# Substitutions in a minibinder against a cyanobacterial STAS/SEC14 domain-containing protein

Target, a STAS/SEC14 domain-containing protein from Cyanophyceae: MAQSINLDIPDSIVQQAQQLASQSQQRIEDVLVERLTHSFTEHPVETLPDSQILALCNMQLDEQQQETLNTLTEKQREDDLTPADSQELQFLMGLYRRGLLRKAKALKIAVERGLLPPLSAA

Starting binder, 89 residues: SSDIVEAQLALLKAFYGDDVNGFFSPESFDSFASSFISEAKDIDDDDELKDAFREAVDSFFDQVAEANDDFDDNFADALKEALDEYLDQ

Computed backbone of the complex, before any changes:
């Protein structure tokens, strides 16, 4: 059941949300709810059970995202990117980079918990 | 410190595991890690450790790019940007 609340949001956040809403043809309210929902449903990596930590150590972009990324990087090498392609490439590279950070944290936690040997000892 | 070296290697290992262009092997990671650990044991300063790792990664990616026309700098850049963000925390 959804509830309604009133918030005073900083102008810089509103401007960023409006830009996203315009790019995706969404209402600003939908963008904000989506971002808050994602923020509150994502658990800190440190709190995850051992099996989920080990799964994160091997996490990759999904198959569709990997295929799209390979296509866009090939287009870039061939100087064939449209402006829309360039925006999508930038977005997917952002996801890729954030994924690296999350996997690195999972690897560190796995070592701290004794699930993997220290990388510097190998 | 050893905590910084471990963090640096974890990020490189994460990059290896998400290899969309397929240029990296477990042997390649192990070789890099062994070489860098040996170099790092003589470095006490954390900023020097960060610089040394960046230079080693740059040199490694230059070698990969020289040998492989299909190697894409976007992924190397993503690793370097992630390293800056991760270690500047």
């Amino acid at each position: 059941m959804a509830q309604s609340i009133n918030l005073d949001i900083p102008d810089s956040i509103v401007q960023q949300a409006q830009q996203l809403a315009s790019q995706s043809q969404q209402r600003i309210e939908d963008v904000l709810v989506e971002r808050l929902t994602h923020s509150f449903t994502e658990h800190p990596v440190e709190t995850l059970p051992d099996s989920q930590i080990l799964a994160l150590c091997n996490m990759q972009l999904d198959e569709q995202q990997q295929e799209t990324l390979n296509t866009l990087t090939e287009k870039q090498r061939e100087d064939d990117l449209t402006p829309a392609d360039s925006q999508e490439l930038q977005f997917l590279m952002g996801l890729y980079r954030r994924g690296l950070l999350r996997k690195a944290k999972a690897l560190k936690i796995a070592v701290e918990r004794g699930l993997l040997p220290p990388l510097s000892a190998a | 410190s050893s905590d910084i070296v471990e963090a640096q290697l974890a990020l490189l290992k994460a990059f290896y595991g998400d290899d969309v262009n397929g240029f990296f092997s477990p042997e390649s990671f192990d070789s890099f890690a062994s070489s860098f650990i040996s170099e790092a044991k003589d470095i006490d300063d954390d900023d020097e450790l960060k610089d040394a790792f960046r230079e080693a990664v740059d040199s490694f990616f230059d070698q990969v790019a020289e040998a492989n026309d299909d190697f894409d700098d976007n992924f190397a850049d993503a690793l370097k940007e992630a390293l800056d963000e991760y270690l500047d925390q």

The site comprises a helical target surface, including T73, R77, M93, Y96, R97, L100, L101, K103 and A104, and the loop segment P118 to S120. The binder meets it mainly through helices 1 and 4 and adjoining loops. All structures and effects on binding are computational predictions, not measurements. Each candidate is built from, and compared with, the best design so far, called the working design.

## 1. D18->E and L79->I

Following D18->E and L79->I, the binder is predicted to bind less tightly. Loop residue D18 rests on target Y96, whereas the longer glutamate also reaches Q60, L61 and L100 and forms a salt bridge with K103. Position 79 in helix 4 only grazes the target either way. The added contacts do not explain the decline, and neither substitution is kept.

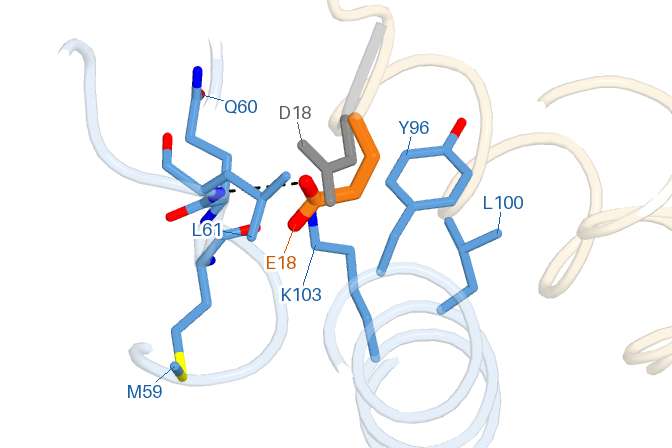
D18->E near target Q60, Y96 and K103, with the old side chain gray, the new one orange and target residues blue. The close-ups each come from a single predicted structure, whose polar contacts are dashed; the text counts only contacts that most of the models share.

## 2. D18->N and A82->V

D18->N with A82->V likely makes a tighter binder. The neutral N18 packs against target Q60 and Y96 and hydrogen-bonds to K103. In helix 4, A82 touches only target L101, while valine spans R97, L100 and L101, plausibly filling this largely nonpolar patch better. Their contributions cannot be separated, and both enter the working design.

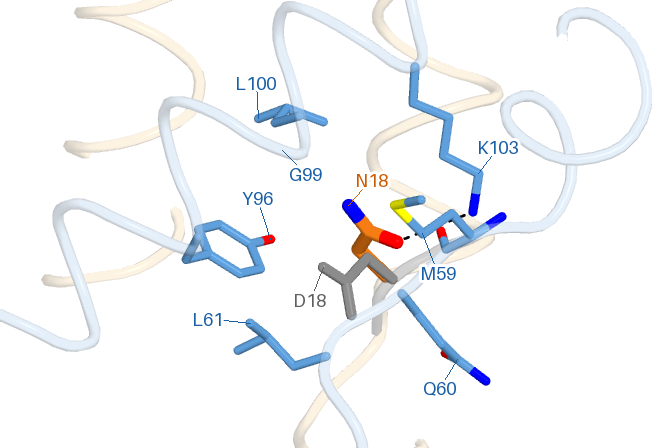
D18->N near target Q60, Y96 and K103.

## 3. F15->T and Y86->F

Together, F15->T and Y86->F give a lower predicted affinity. T15 in helix 1 retains the contact with target L100 and adds A104 and K103, but F86 in helix 4 loses L101. The binder shifts, and its E6 loses contacts with target P118 and L119, which may account for the decline. Both are discarded.

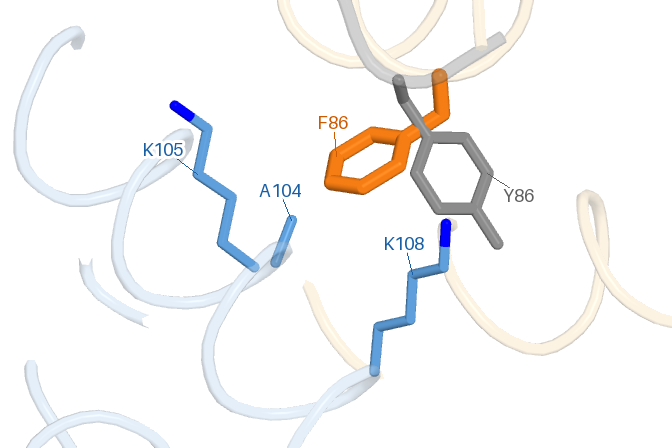
Y86->F near target A104, K105 and K108, with the old binder superposed on the new pose.

## 4. L9->V and A78->D

After L9->V and A78->D, binding is expected to be far weaker. Binder L9 ordinarily lies against target L119 and S120, and A78 against Y96 and R97. The variant cannot be placed reliably. Shortening the leucine or pressing a carboxylate against the tyrosine could each be responsible, and neither is retained.

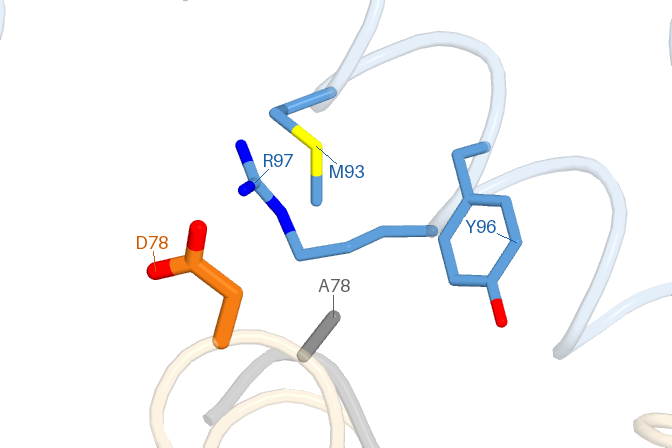
A78->D near target M93, Y96 and R97, with the variant superposed on the earlier pose.

## 5. D70->E and V82->F

D70->E with V82->F likely yields a much looser binder. Loop residue 70 loses its salt bridge to target R77. F82 touches the same residues as valine, but binder D72 and N74 lose contacts with target R77, Q76 and M93. The bulky ring may displace the start of helix 4. The pair is dropped.

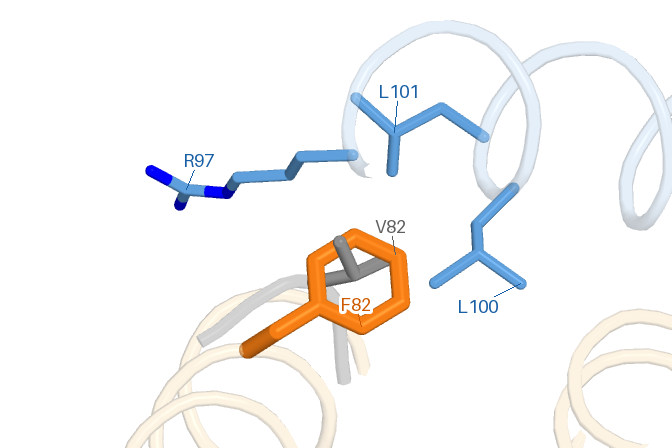
V82->F near target R97, L100 and L101.

## 6. E6->R and D70->S

E6->R and D70->S sharply reduce the modelled affinity. E6 in helix 1 packs against target P118 and L119 and hydrogen-bonds to L119 and S120, including their backbone. Arginine, which cannot accept such bonds, merely brushes S120. Binder S70 gives up the salt bridge to target R77, and the binder shifts. Neither is kept.

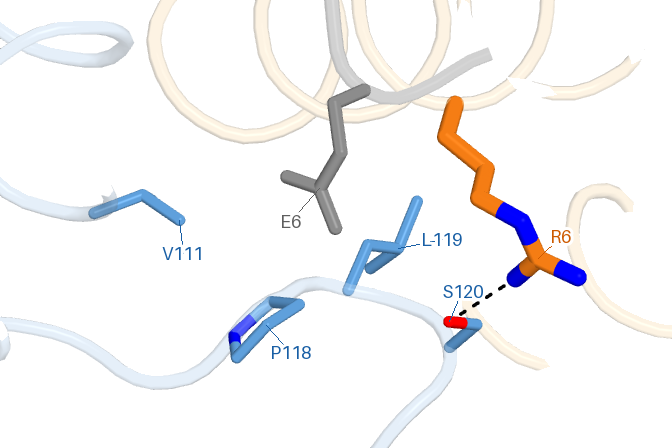
E6->R near target P118, L119 and S120.

## 7. L11->V and F61->L

With L11->V and F61->L, the binder is predicted to bind more tightly. V11 keeps target A104 but releases L100, and neighboring binder A10 gains contact with A104. Position 61 in helix 3 has no persistent target contact in either form. Helix 1 may seat better, although the contacts do not settle the cause. Both are carried forward.

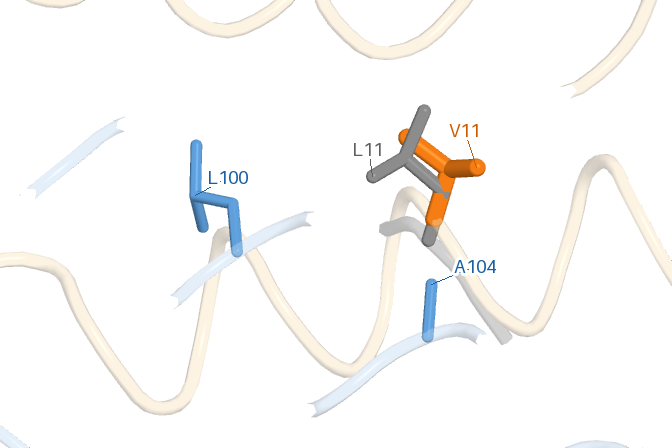
L11->V near target L100 and A104.

## 8. I37->V and D70->G

I37->V with D70->G likely leaves binding about the same. Valine in helix 2 still meets target S120. Binder D70 by now only skims target R77, as does glycine, so its carboxylate appears dispensable here. The working design is unchanged.

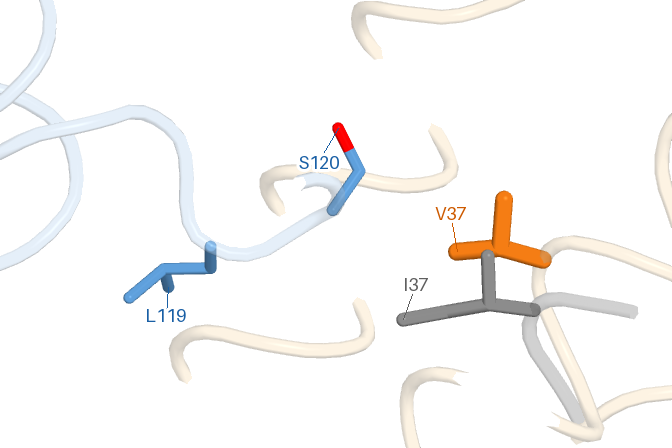
I37->V near target L119 and S120.

## 9. F75->M

Alone, F75->M severely compromises the predicted affinity. F75 in helix 4 sits among target L69, T73, M93 and Y96, and the methionine variant has no dependable bound arrangement. This pocket probably needs a broad, rigid ring that a flexible chain cannot replace. F75 stays.

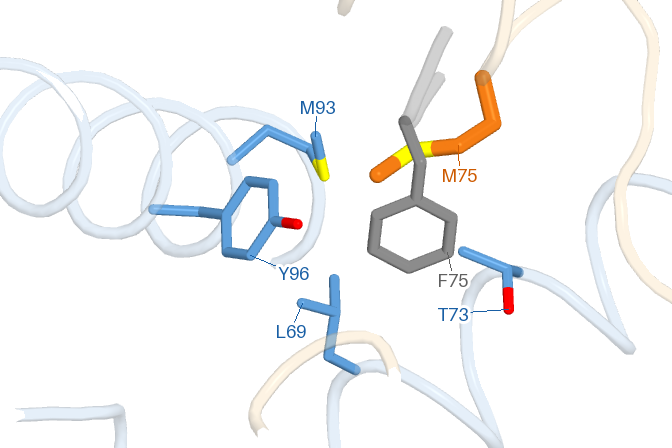
F75->M near target L69, T73, M93 and Y96, with the variant superposed on the earlier pose.

## 10. A10->L

Following A10->L, the binder is expected to bind about as tightly as the working design. Alanine in helix 1 touches target A104, whereas leucine reaches L107, K108 and L119 instead. There appears to be room for a larger side chain but no clear benefit, so A10 stays.

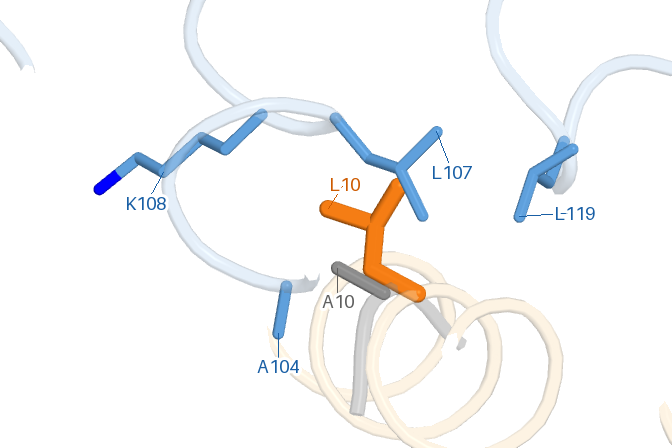
A10->L near target A104, L107, K108 and L119.

## 11. V82->P and Y86->V

V82->P with Y86->V likely makes a far looser binder. P82 loses target R97, and proline can distort a helix. Valine at 86 scarcely reaches the target, where tyrosine covers L101, A104 and K105. Either change could undermine helix 4, and both are rejected.

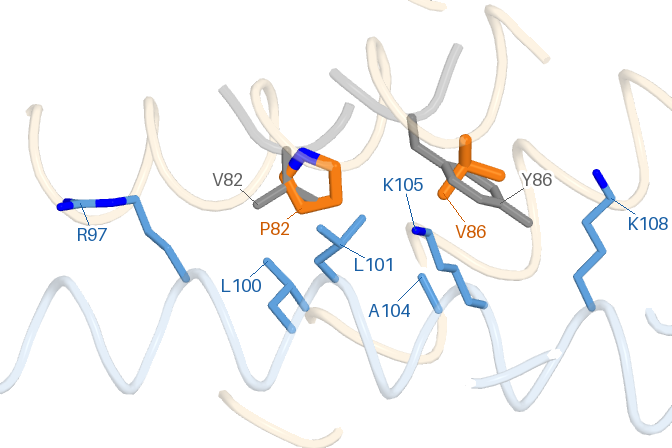
V82->P and Y86->V near target R97, L100, L101, A104 and K105.

## 12. A10->G and A14->R

A10->G and A14->R greatly lower the computed affinity. Both helix 1 alanines lie against target A104, and A14 also meets L100 and K103. No credible complex emerges for the variant. Glycine may destabilize the helix, while arginine may crowd the surface and repel K103. Both alanines are retained.

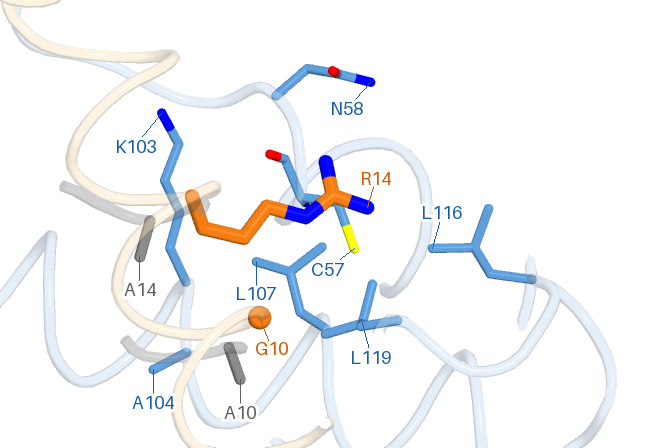
A10->G and A14->R near target K103, A104 and L107, with the variant superposed on the earlier pose.

## 13. N18->S and S25->T

After N18->S and S25->T, predicted binding is essentially unchanged. S18 keeps target Y96 but loses the hydrogen bond to K103, suggesting that this bond contributes little. Binder loop position 25 makes no lasting target contact either way. Neither is adopted.

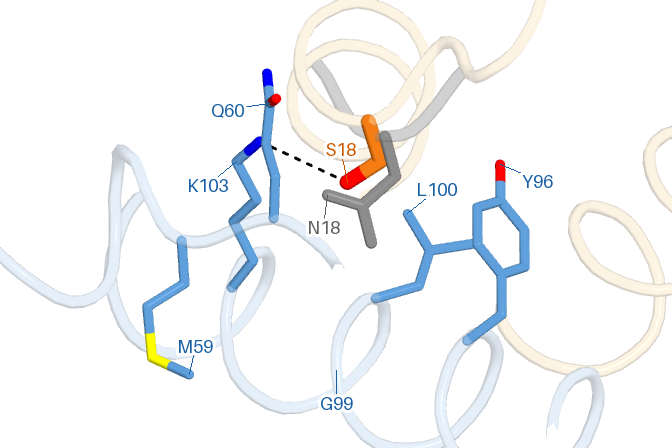
N18->S near target Y96 and K103.

## 14. K13->R and E81->G

K13->R with E81->G likely makes the binder neither tighter nor looser. R13 in helix 1 packs against target L107, which lysine barely reaches. G81 in helix 4 trades the salt bridge with target R97 for a backbone hydrogen bond. The effects may be small or may cancel, and the working design stands.

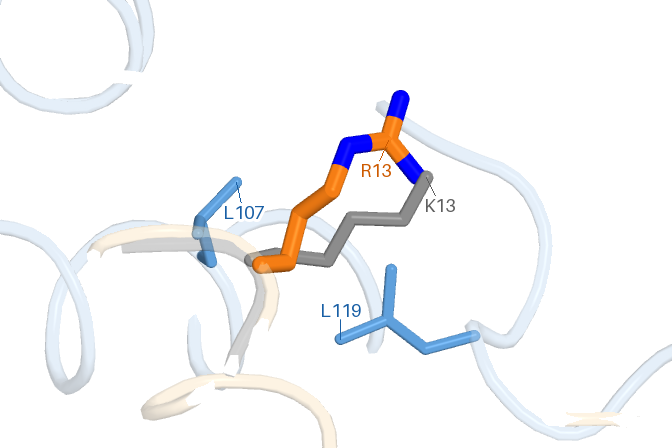
K13->R near target L107 and L119.

## 15. G17->E

Introduced alone, G17->E improves the predicted affinity. Glycine at the end of helix 1 hardly touches target Q60 and K103, whereas glutamate packs along K103 and forms a salt bridge with it. Binder N18 exchanges its hydrogen bond to K103 for one to the backbone of target L61. The charge pairing plausibly drives the gain, and E17 is kept.

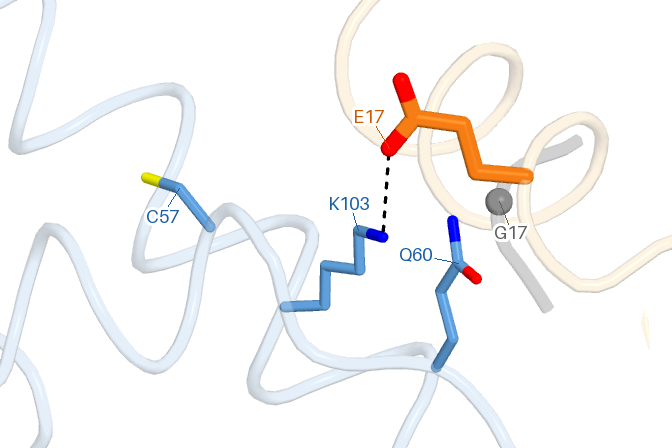
G17->E near target C57, Q60 and K103.

## 16. L9->E and Y86->V

Following L9->E and Y86->V, binding is predicted to weaken greatly. E9 still lies against target L119 and S120, but binder E6 loses its hydrogen bonds to S120. V86 again falls short of the helical surface that tyrosine covers. Its presence in two strongly disfavored pairs implicates it without isolating it. Both are discarded.

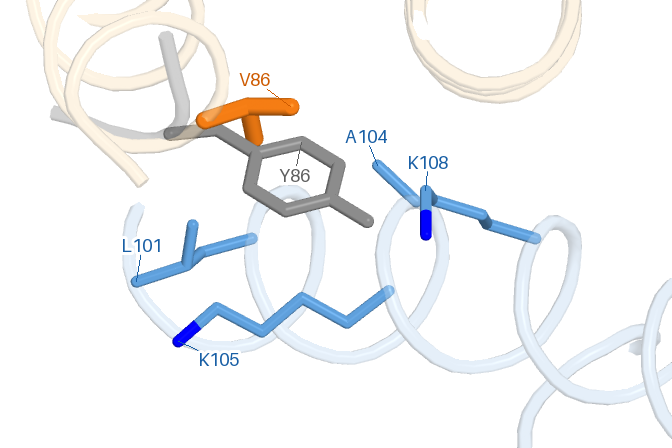
Y86->V near target L101, A104, K105 and K108.

## 17. A7->L and N74->D

A7->L with N74->D likely makes a looser binder. L7 in helix 1 still contacts target K108, and D74 in helix 4 retains Q76 and M93. However, binder Y86 loses target K108, and binder D72 loses its salt bridge to R77. These indirect losses may explain the result, and neither substitution is kept.

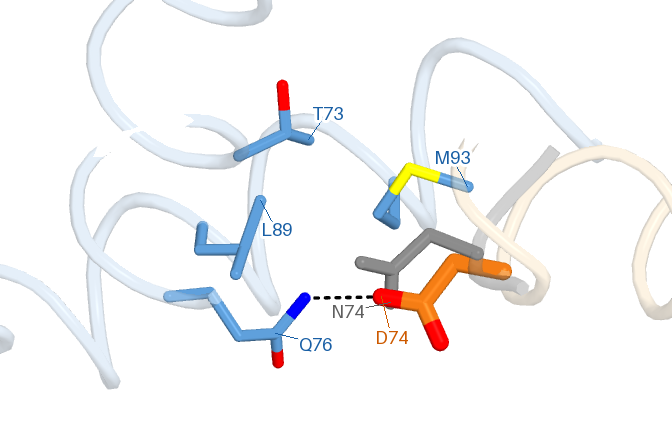
N74->D near target Q76 and M93.

## 18. E17->D and I37->V

E17->D and I37->V compromise the modelled affinity. The shorter aspartate keeps the salt bridge to target K103 but no longer packs along it, and binder N18 loses its bond to target L61. V37 still meets target S120 and was tolerated in candidate 8, which points to D17 as the likelier cause. Both are dropped.

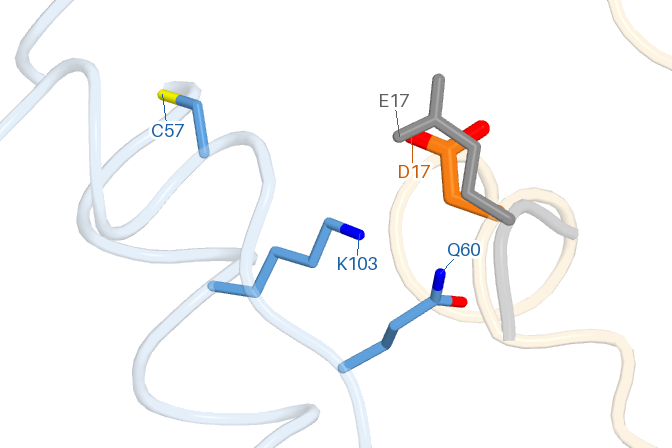
E17->D near target C57, Q60 and K103.

## Final design and target preferences

The best design is candidate 15, which carries L11->V, G17->E, D18->N, F61->L and A82->V. Its interface is modelled with confidence, and it is predicted to bind far more tightly than the starting binder.

Final binder: SSDIVEAQLAVLKAFYENDVNGFFSPESFDSFASSFISEAKDIDDDDELKDAFREAVDSFLDQVAEANDDFDDNFADALKEVLDEYLDQ

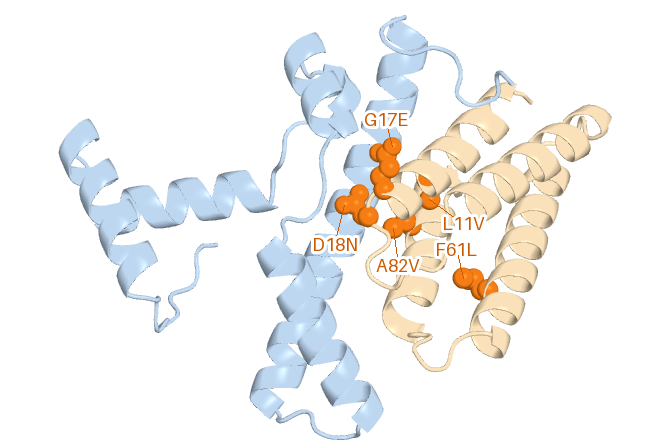
The final complex, with the target pale blue, the binder pale orange and side chains that differ from the start as orange spheres.

The predictions favor phenylalanine at binder position 75, against target L69, T73, M93 and Y96, and glutamate at 17, long enough both to pack along target K103 and to pair with its charge. These two preferences rest on single substitutions.

Evidence from paired changes favors a compact hydrophobic residue at 82 over target L100 and L101, and tyrosine at 86 across L101 to K108. It also favors the hydrogen-bond acceptor E6 and the nonpolar L9 against target L119 and S120. Small side chains suit binder positions 11, 14 and 78, and a short, neutral polar one suits 18, while 10 accepts alanine or leucine.

The predictions argue against methionine at 75 and, less directly, against arginine at 6 or 14, glycine at 10, aspartate at 17 or 78, phenylalanine or proline at 82, and valine at 86. Additional contacts alone do not ensure tighter predicted binding.